The target is the OCT domain of GTPase Obg from Mycolicibacterium paratuberculosis.

Target sequence: PVPVDDSGFRVEPDPRQPGAFVVSGARPERWVRQTNFDNDEAVGYLADRLARLGVEEELLRLGARPGCAVTIGDMTFDWEP

Starting nanobody binder, numbered sequentially rather than by an antibody scheme: EVQVVESGGGLVQPGGSLRLSCAASGFPPDSWMVFLGWYRQAPGNQHERVAIIVYFISLPYPDSVKGRFTISRDNAKNTGYLQMNSLKSEDTAVYYCAARVYSDDPPRYWGQGTQVTVSS

Predicted structure:
């Protein structure tokens, strides 16, 4: 069963990679699936949505460092605040 | 007016390092660099995307530079960087930066390019 917290996401340390994080949740995972990463405007839209949802704030709270890997669904990127 | 200017290119031996800079000026106060891209073009080739930051997302590097090049950004100075380590002759190209700053519908601004030559 999924958590009842309708914040729409969770950020956790990635057990496979020290210092890395995994973002889960129906909305962030759907947004990543829908984004054409060859299109920088689309990536910008994704970033804005993730920030408004609170993903960047949660990464900061968990002590994420600039340059750390963040995985959402099938996409891994480096976090550059 | 709005300008984007690359610097830091030059001649370097294989295995060497260079740090390219991309200075953006002429933008309104409170602007910050929402997009920074580094591209390169060798003679006879198409542009190759080398590194991209969009907002807080730095996209995976192409295999040709992964592990050797690092993009970064200093929004307080409206300046982007490309740190290039372990340079190879195949990295010889004109390097261009492209930037967008925060506004309603910002165009992508391109620099004139800076030559990087890796030769013995």
């Amino acid at each position: 069963p999924v958590p009842v917290d309708d914040s729409g996401f969770r950020v956790e340390p990635d057990p496979r990679q020290p210092g890395a994080f995994v973002v889960s949740g129906a909305r962030p995972e759907r947004w990543v699936r829908q984004t054409n990463f060859d299109n920088d405007e689309a990536v910008g839209y994704l970033a804005d949505r993730l920030a408004r949802l609170g993903v960047e704030e949660e990464l900061l709270r968990l002590g994420a460092r600039p340059g750390c890997a963040v995985t959402i669904g099938d996409m891994t990127f480096d976090w550059e605040p | 007016e709005v300008q984007v200017v690359e610097s830091g290119g030059g001649l370097v031996q294989p295995g060497g390092s260079l740090r390219l800079s991309c200075a953006a000026s002429g933008f309104p106060p409170d602007s910050w660099m929402v997009f920074l891209g580094w591209y390169r073009q060798a003679p006879g080739n198409q542009h190759e995307r080398v590194a991209i930051i969009v907002y807080f997302i730095s996209l995976p590097y192409p295999d040709s530079v992964k592990g050797r090049f690092t993009i970064s950004r200093d929004n307080a100075k409206n300046t982007g960087y490309l740190q290039m380590n372990s340079l190879k002759s195949e990295d010889t190209a004109v390097y261009y930066c492209a930037a967008r700053v925060y506004s309603d519908d910002p165009p992508r601004y391109w620099g004139q390019g800076t030559q990087v030559t890796v030769s013995s």

All structures and binding outcomes here are computed predictions, not measurements.

## Ser58Ala

The binder's Ser58, in the CDR2 loop, rests against target Asp78, and their backbones share a hydrogen bond. Is Ser58Ala a gain, a loss or neutral for binding?

A predicted gain, and this mutant becomes the working design. Alanine keeps both contacts, so the hydroxyl seems dispensable, though the contacts don't explain the improvement.

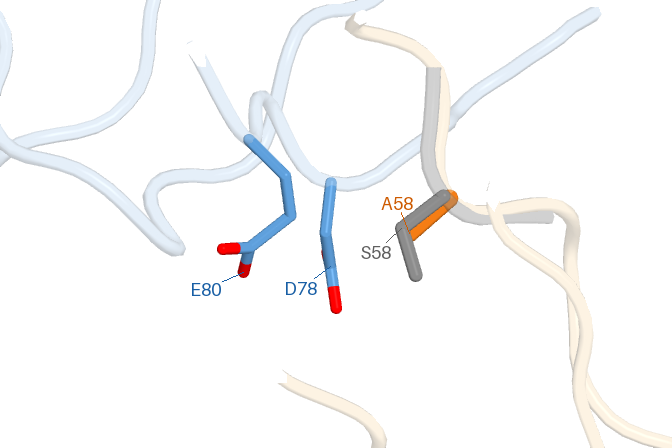
Ser58Ala beside target Asp78 and Glu80, with the old side chain gray, the new one orange and target residues blue. In every panel, a dashed line is a polar contact in that particular model; only those that persist from model to model count as bonds in the text.

## Tyr55His and Phe56Lys

In CDR2, Tyr55 touches target Gly44 and Ala47. Its neighbour Phe56 lies against target Ala47, Leu50, Glu56, Phe77 and Trp79 and makes a backbone hydrogen bond to Glu80. Does Tyr55His with Phe56Lys favour or disfavour binding?

The pair is predicted to disfavour it strongly, and no reliable bound structure emerges. More polar side chains may suit this largely nonpolar surface poorly, but the two effects can't be separated.

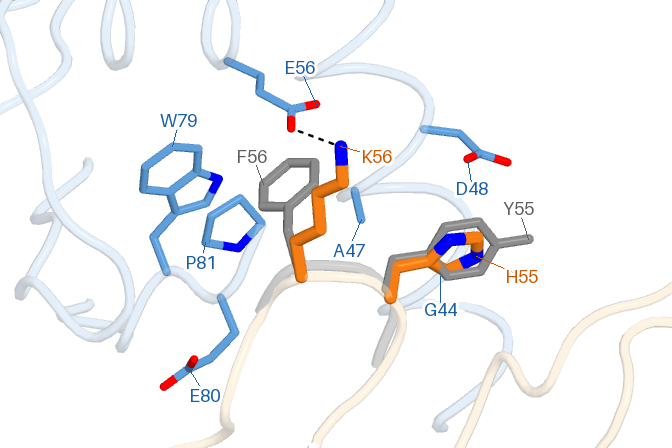
Tyr55His and Phe56Lys near target Gly44, Ala47, Glu56 and Trp79.

## Val54Asn

Val54, also in CDR2, sits against target Asp40 and Val43. What is the effect of Val54Asn on binding?

Negative, by a large predicted margin. Asparagine still touches Val43 and hydrogen-bonds to Asp40's backbone, but that bond probably fails to repay the cost of stripping water from its amide.

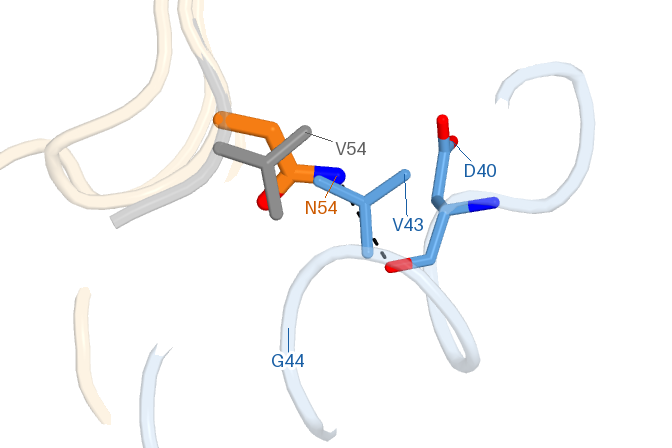
Val54Asn with target Asp40, Val43 and Gly44.

## Val54Asn and Arg108Asn

The working design still has Val54 against target Asp40 and Val43, while Arg108 in CDR3 forms a salt bridge with Asp40. Would Val54Asn plus Arg108Asn hurt binding?

Yes, it is predicted to hurt badly. The binder's placement becomes uncertain. Val54Asn causes a large drop alone, so the second swap's share is unclear.

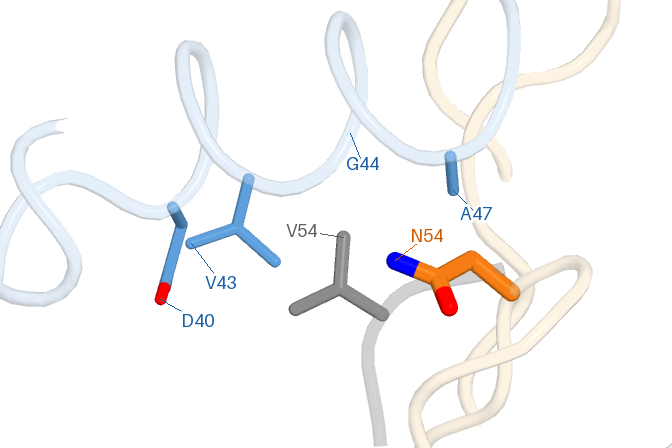
The double mutant's Val54Asn swap near target Asp40, Val43, Gly44 and Ala47.

## Phe56Arg

The binder's Phe56 covers the target patch around Leu50, Phe77 and Trp79, beside acidic Glu56. Phe56Arg: keep or toss?

Toss; predicted binding is far worse. Arginine keeps the backbone bond, forms a salt bridge with target Glu56 and touches Glu80 and Pro81, but leaves the nonpolar patch. Binder Ile57 also loses target Val43 and Leu46, and binder Leu59 loses target Phe37, so the cost may lie in unsettling the loop.

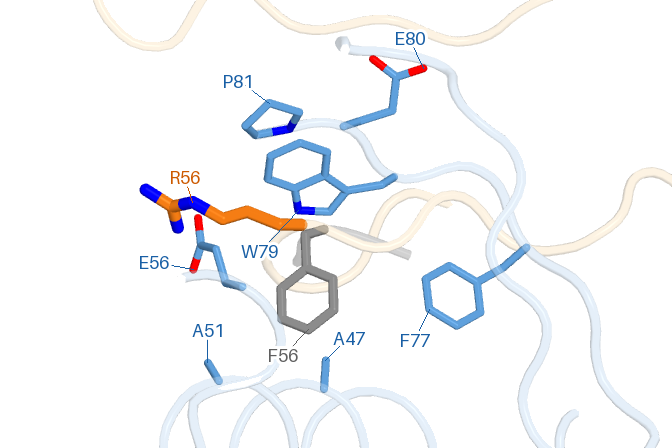
Phe56Arg among target Glu56, Phe77, Trp79, Glu80 and Pro81.

## Ile57Tyr

Ile57 in CDR2 nestles among target Val43, Leu46, Ala47 and Phe77. Does Ile57Tyr count as a gain, a loss or neutral?

A loss in computed binding. Tyrosine reaches target Leu50, Phe77 and Trp79 and hydrogen-bonds to Glu56, while binder Tyr55 and Phe56 both lose target Ala47. The ring seems too bulky for isoleucine's niche.

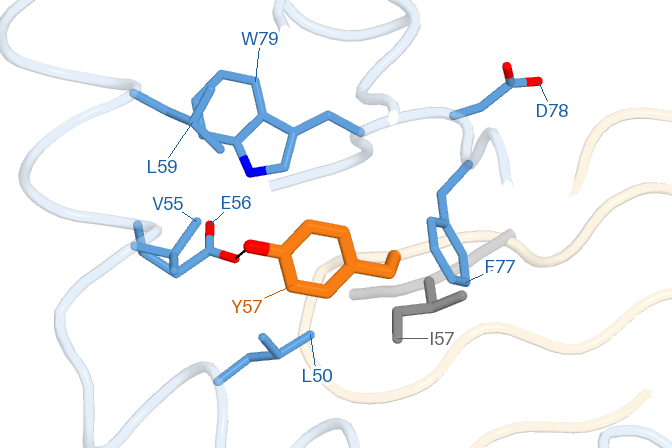
Ile57Tyr with target Leu50, Glu56, Phe77 and Trp79.

## Phe56Gly

Phe56Gly removes the binder ring that touches target Ala47, Leu50, Glu56, Phe77 and Trp79. Is binding favoured or disfavoured?

It is heavily disfavoured in the prediction, with no dependable complex to inspect. Glycine's flexibility may loosen the stretch of backbone that bonds to target Glu80.

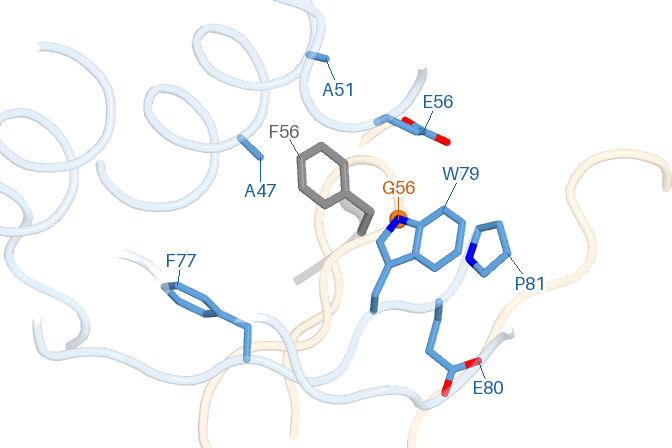
Phe56Gly near target Ala47, Phe77, Trp79 and Glu80.

## Ile57Met and Arg108Val

Binder Ile57 contacts target Val43, Leu46, Ala47 and Phe77, and binder Arg108 pairs with target Asp40. What is the effect of Ile57Met with Arg108Val?

Neutral, as modelled, so the working design stands. Methionine keeps only Ala47 and Phe77, and valine makes no lasting contact. Binder Tyr39, Arg49 and Ile52 pick up target Asp40, which may offset the losses.

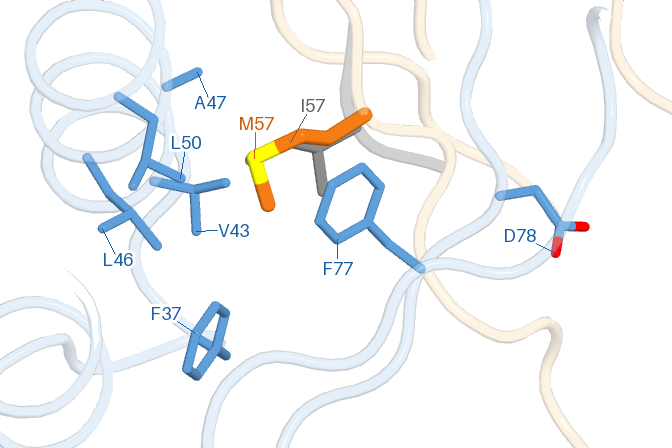
The Ile57Met swap among target Val43, Leu46, Ala47 and Phe77.

## Tyr55Ala

The binder's Tyr55 lies over Gly44 and Ala47 on a target helix. Would Tyr55Ala weaken the binder's hold?

Yes, it is expected to weaken it greatly. The mutant can't be placed with confidence. Such small target residues plausibly leave a shallow surface that a ring covers and alanine cannot.

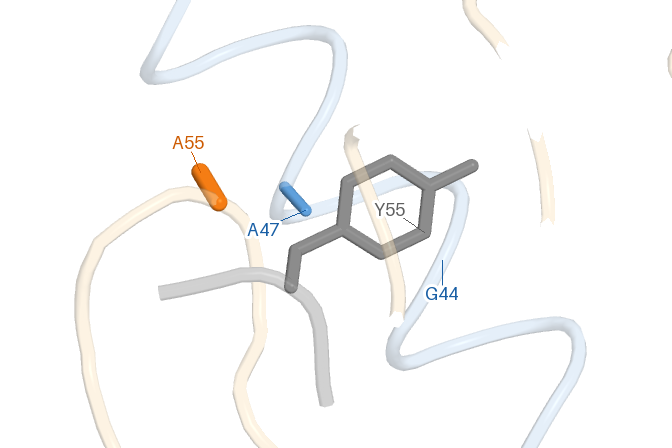
Tyr55Ala beside target Gly44 and Ala47.

## Arg100Tyr

Arg100 in CDR3 forms a salt bridge with target Asp40. Is Arg100Tyr one to keep or toss?

Toss; modelled binding worsens. Tyrosine touches and hydrogen-bonds to Asp40, and binder Tyr102 bonds to the backbone of target Asp40 and Glu41. These neutral bonds apparently don't replace a positive charge near an acidic patch.

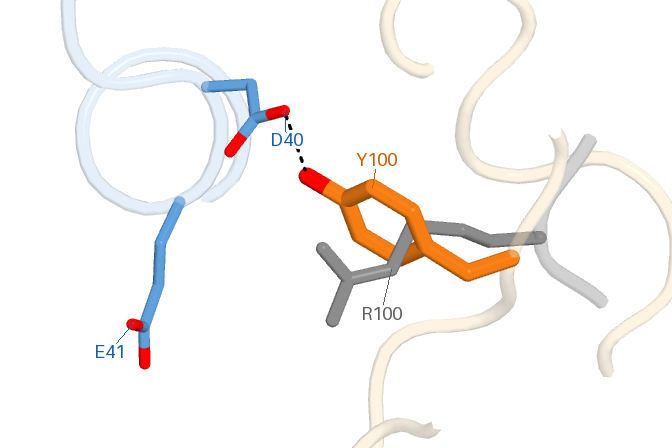
Arg100Tyr with target Asp40 and Glu41.

## Phe35Leu

Phe35 in CDR1 leans on target Asp40. Is Phe35Leu a gain, a loss or neutral?

A slight predicted gain, and it joins Ser58Ala in the working design. Leucine still touches Asp40, while binder Arg49 loses its salt bridge to target Asp38. The ring appears unnecessary, but the contacts give no clear reason for the gain.

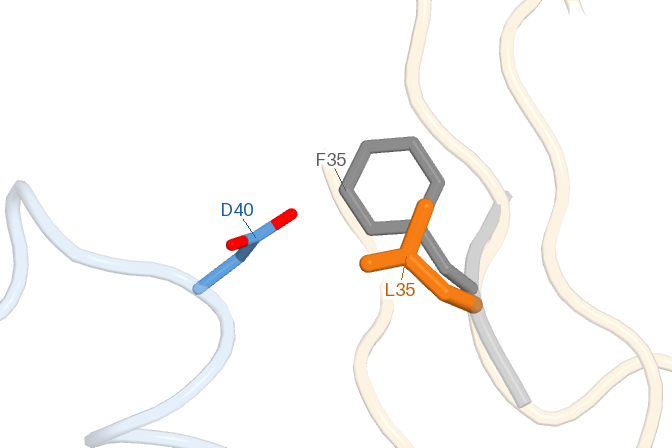
Phe35Leu beside target Asp40.

## Pro60Trp

Pro60 in CDR2 meets Met75 on a target strand. Does Pro60Trp favour or disfavour binding?

It sharply disfavours predicted binding, leaving the bound arrangement unresolved. Tryptophan may crowd the strand, or the loop may need proline's rigidity.

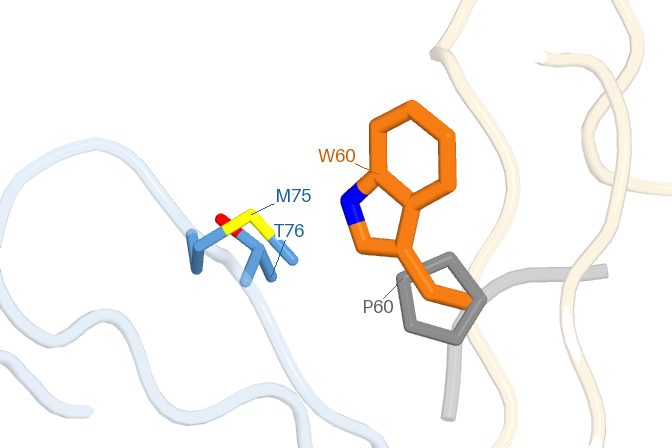
Pro60Trp near target Met75 and Thr76.

## Trp32Arg and Tyr102Val

Neither Trp32 in CDR1 nor Tyr102 in CDR3 touches the target consistently. How does Trp32Arg with Tyr102Val affect binding?

Positively, by prediction, and both swaps enter the working design. Neither new residue holds a contact, though the binder's framework Asn75 gains a hydrogen bond to the backbone of target Pro81. The benefit may be indirect and can't be assigned to either swap.

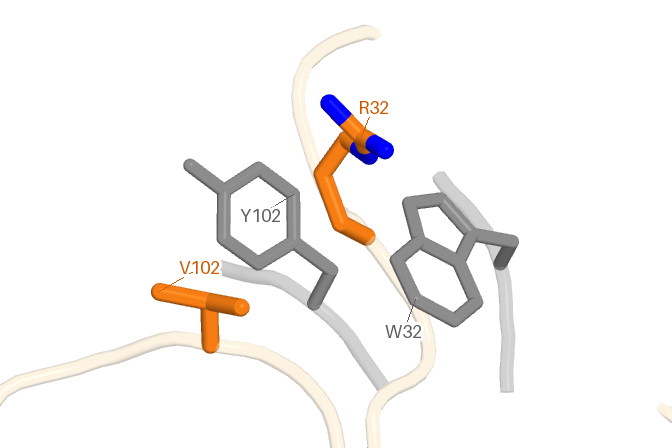
Trp32Arg and Tyr102Val, with no target residue close enough to draw.

## Phe56Ser

Binder Phe56 still touches target Ala47, Leu50, Glu56, Phe77 and Trp79. Would Phe56Ser hurt binding?

No, little effect is predicted, and the working design keeps phenylalanine. Serine gives up the packing but retains the backbone bond to target Glu80 and hydrogen-bonds to Glu56. Binder Arg100 also gains a salt bridge with target Glu41. These polar contacts may compensate for the ring, at least in this version of the binder.

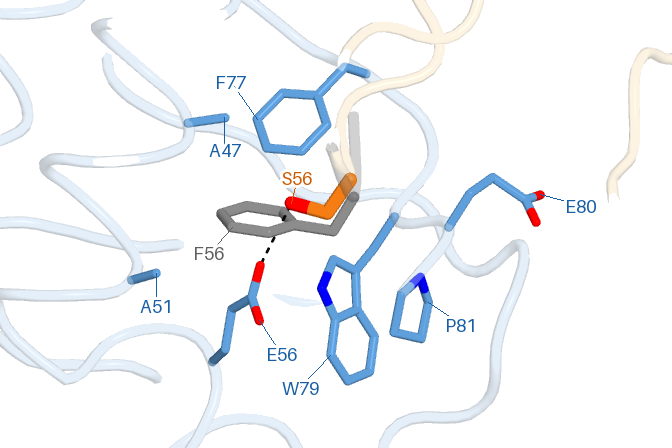
Phe56Ser with target Glu56, Phe77, Trp79 and Glu80.

## Ala58Met

The binder's Ala58 touches target Asp78 and bonds to its backbone. Ala58Met: keep or toss?

Toss; computed binding falls. Methionine keeps those contacts and reaches target Glu80. Despite other new contacts, binder Leu35, Phe56 and Ile57 lose target Asp40, Ala47 and Val43, respectively, suggesting that the longer side chain shifts the fit.

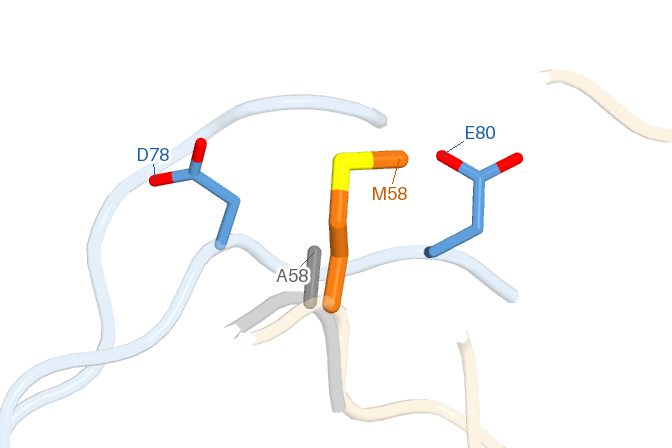
Ala58Met beside target Asp78 and Glu80.

## Phe56Val

Phe56Val puts a smaller nonpolar side chain where the binder's ring meets target Leu50, Phe77 and Trp79. Gain, loss or neutral?

A large predicted loss, with no trustworthy structure to explain it. Valine branches close to the backbone and may distort it, while offering neither phenylalanine's reach nor serine's hydroxyl.

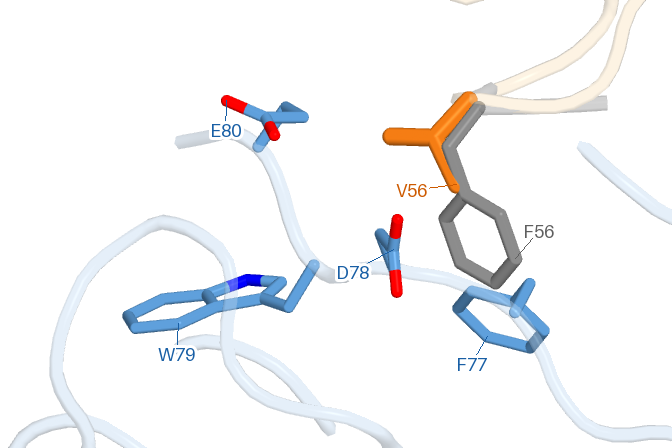
Phe56Val near target Phe77, Asp78, Trp79 and Glu80, with the old binder laid onto the new pose.

## Arg108Asn

Binder Arg108 retains its salt bridge to target Asp40. On its own, does Arg108Asn favour or disfavour binding?

It is predicted to disfavour binding and is not kept. Asparagine finds no stable contact, binder Leu59 loses target Phe37, and binder Asn75 loses target Pro81. The missing bridge probably matters, although the neutral Ile57Met and Arg108Val mutant suggests that other contacts can cover for it.

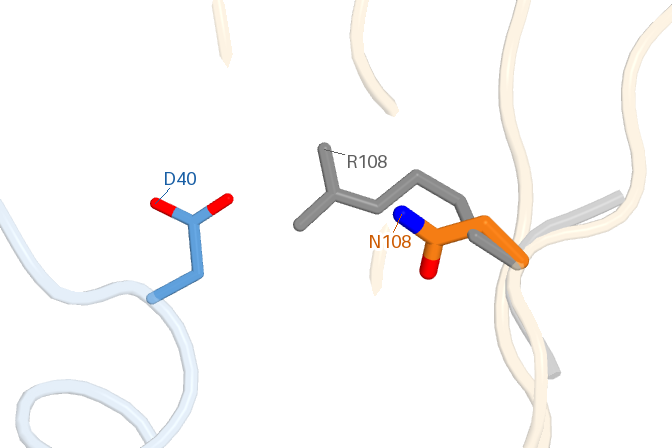
Arg108Asn beside target Asp40.

## What the predictions favour

The best design carries Trp32Arg, Phe35Leu, Ser58Ala and Tyr102Val. It is predicted to bind far better than the start, with moderate confidence in its modelled interface.

Final sequence: EVQVVESGGGLVQPGGSLRLSCAASGFPPDSRMVLLGWYRQAPGNQHERVAIIVYFIALPYPDSVKGRFTISRDNAKNTGYLQMNSLKSEDTAVYYCAARVVSDDPPRYWGQGTQVTVSS

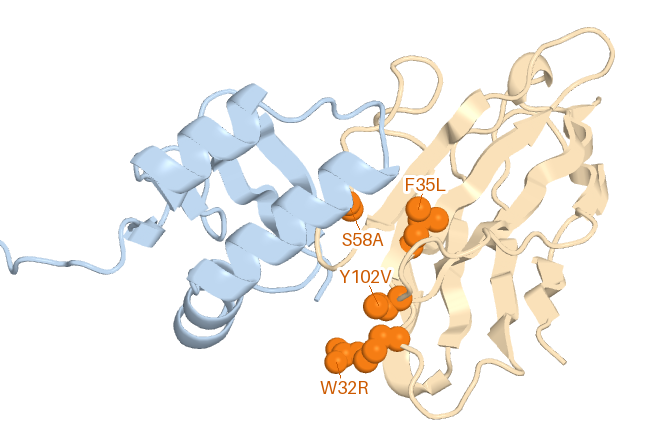
The final complex, with the target pale blue, the binder pale orange and side chains changed from the start as orange spheres.

The predictions favour a binder whose CDR2 carries the interface, covering the target's helix and strand while positions 56 and 58 make backbone bonds to target Glu80 and Asp78. They prefer nonpolar valine at 54, tyrosine's ring at 55, an aliphatic side chain at 57, small alanine at 58 and proline at 60, with the untested Leu59 adding packing. Binder position 56 accepts phenylalanine or, in the final design, serine. Near target Asp40 and Glu41, they favour arginines at binder positions 100 and 108 and, slightly, leucine at 35. Arg32 and Val102 help as a pair without steady target contact.

They argue against asparagine at 54 or 108, alanine at 55, arginine, glycine or valine at 56, added bulk at 57, 58 or 60, and tyrosine at 100. A new hydrogen bond or salt bridge is not enough to improve predicted binding here, especially when CDR2 loses packing along the way.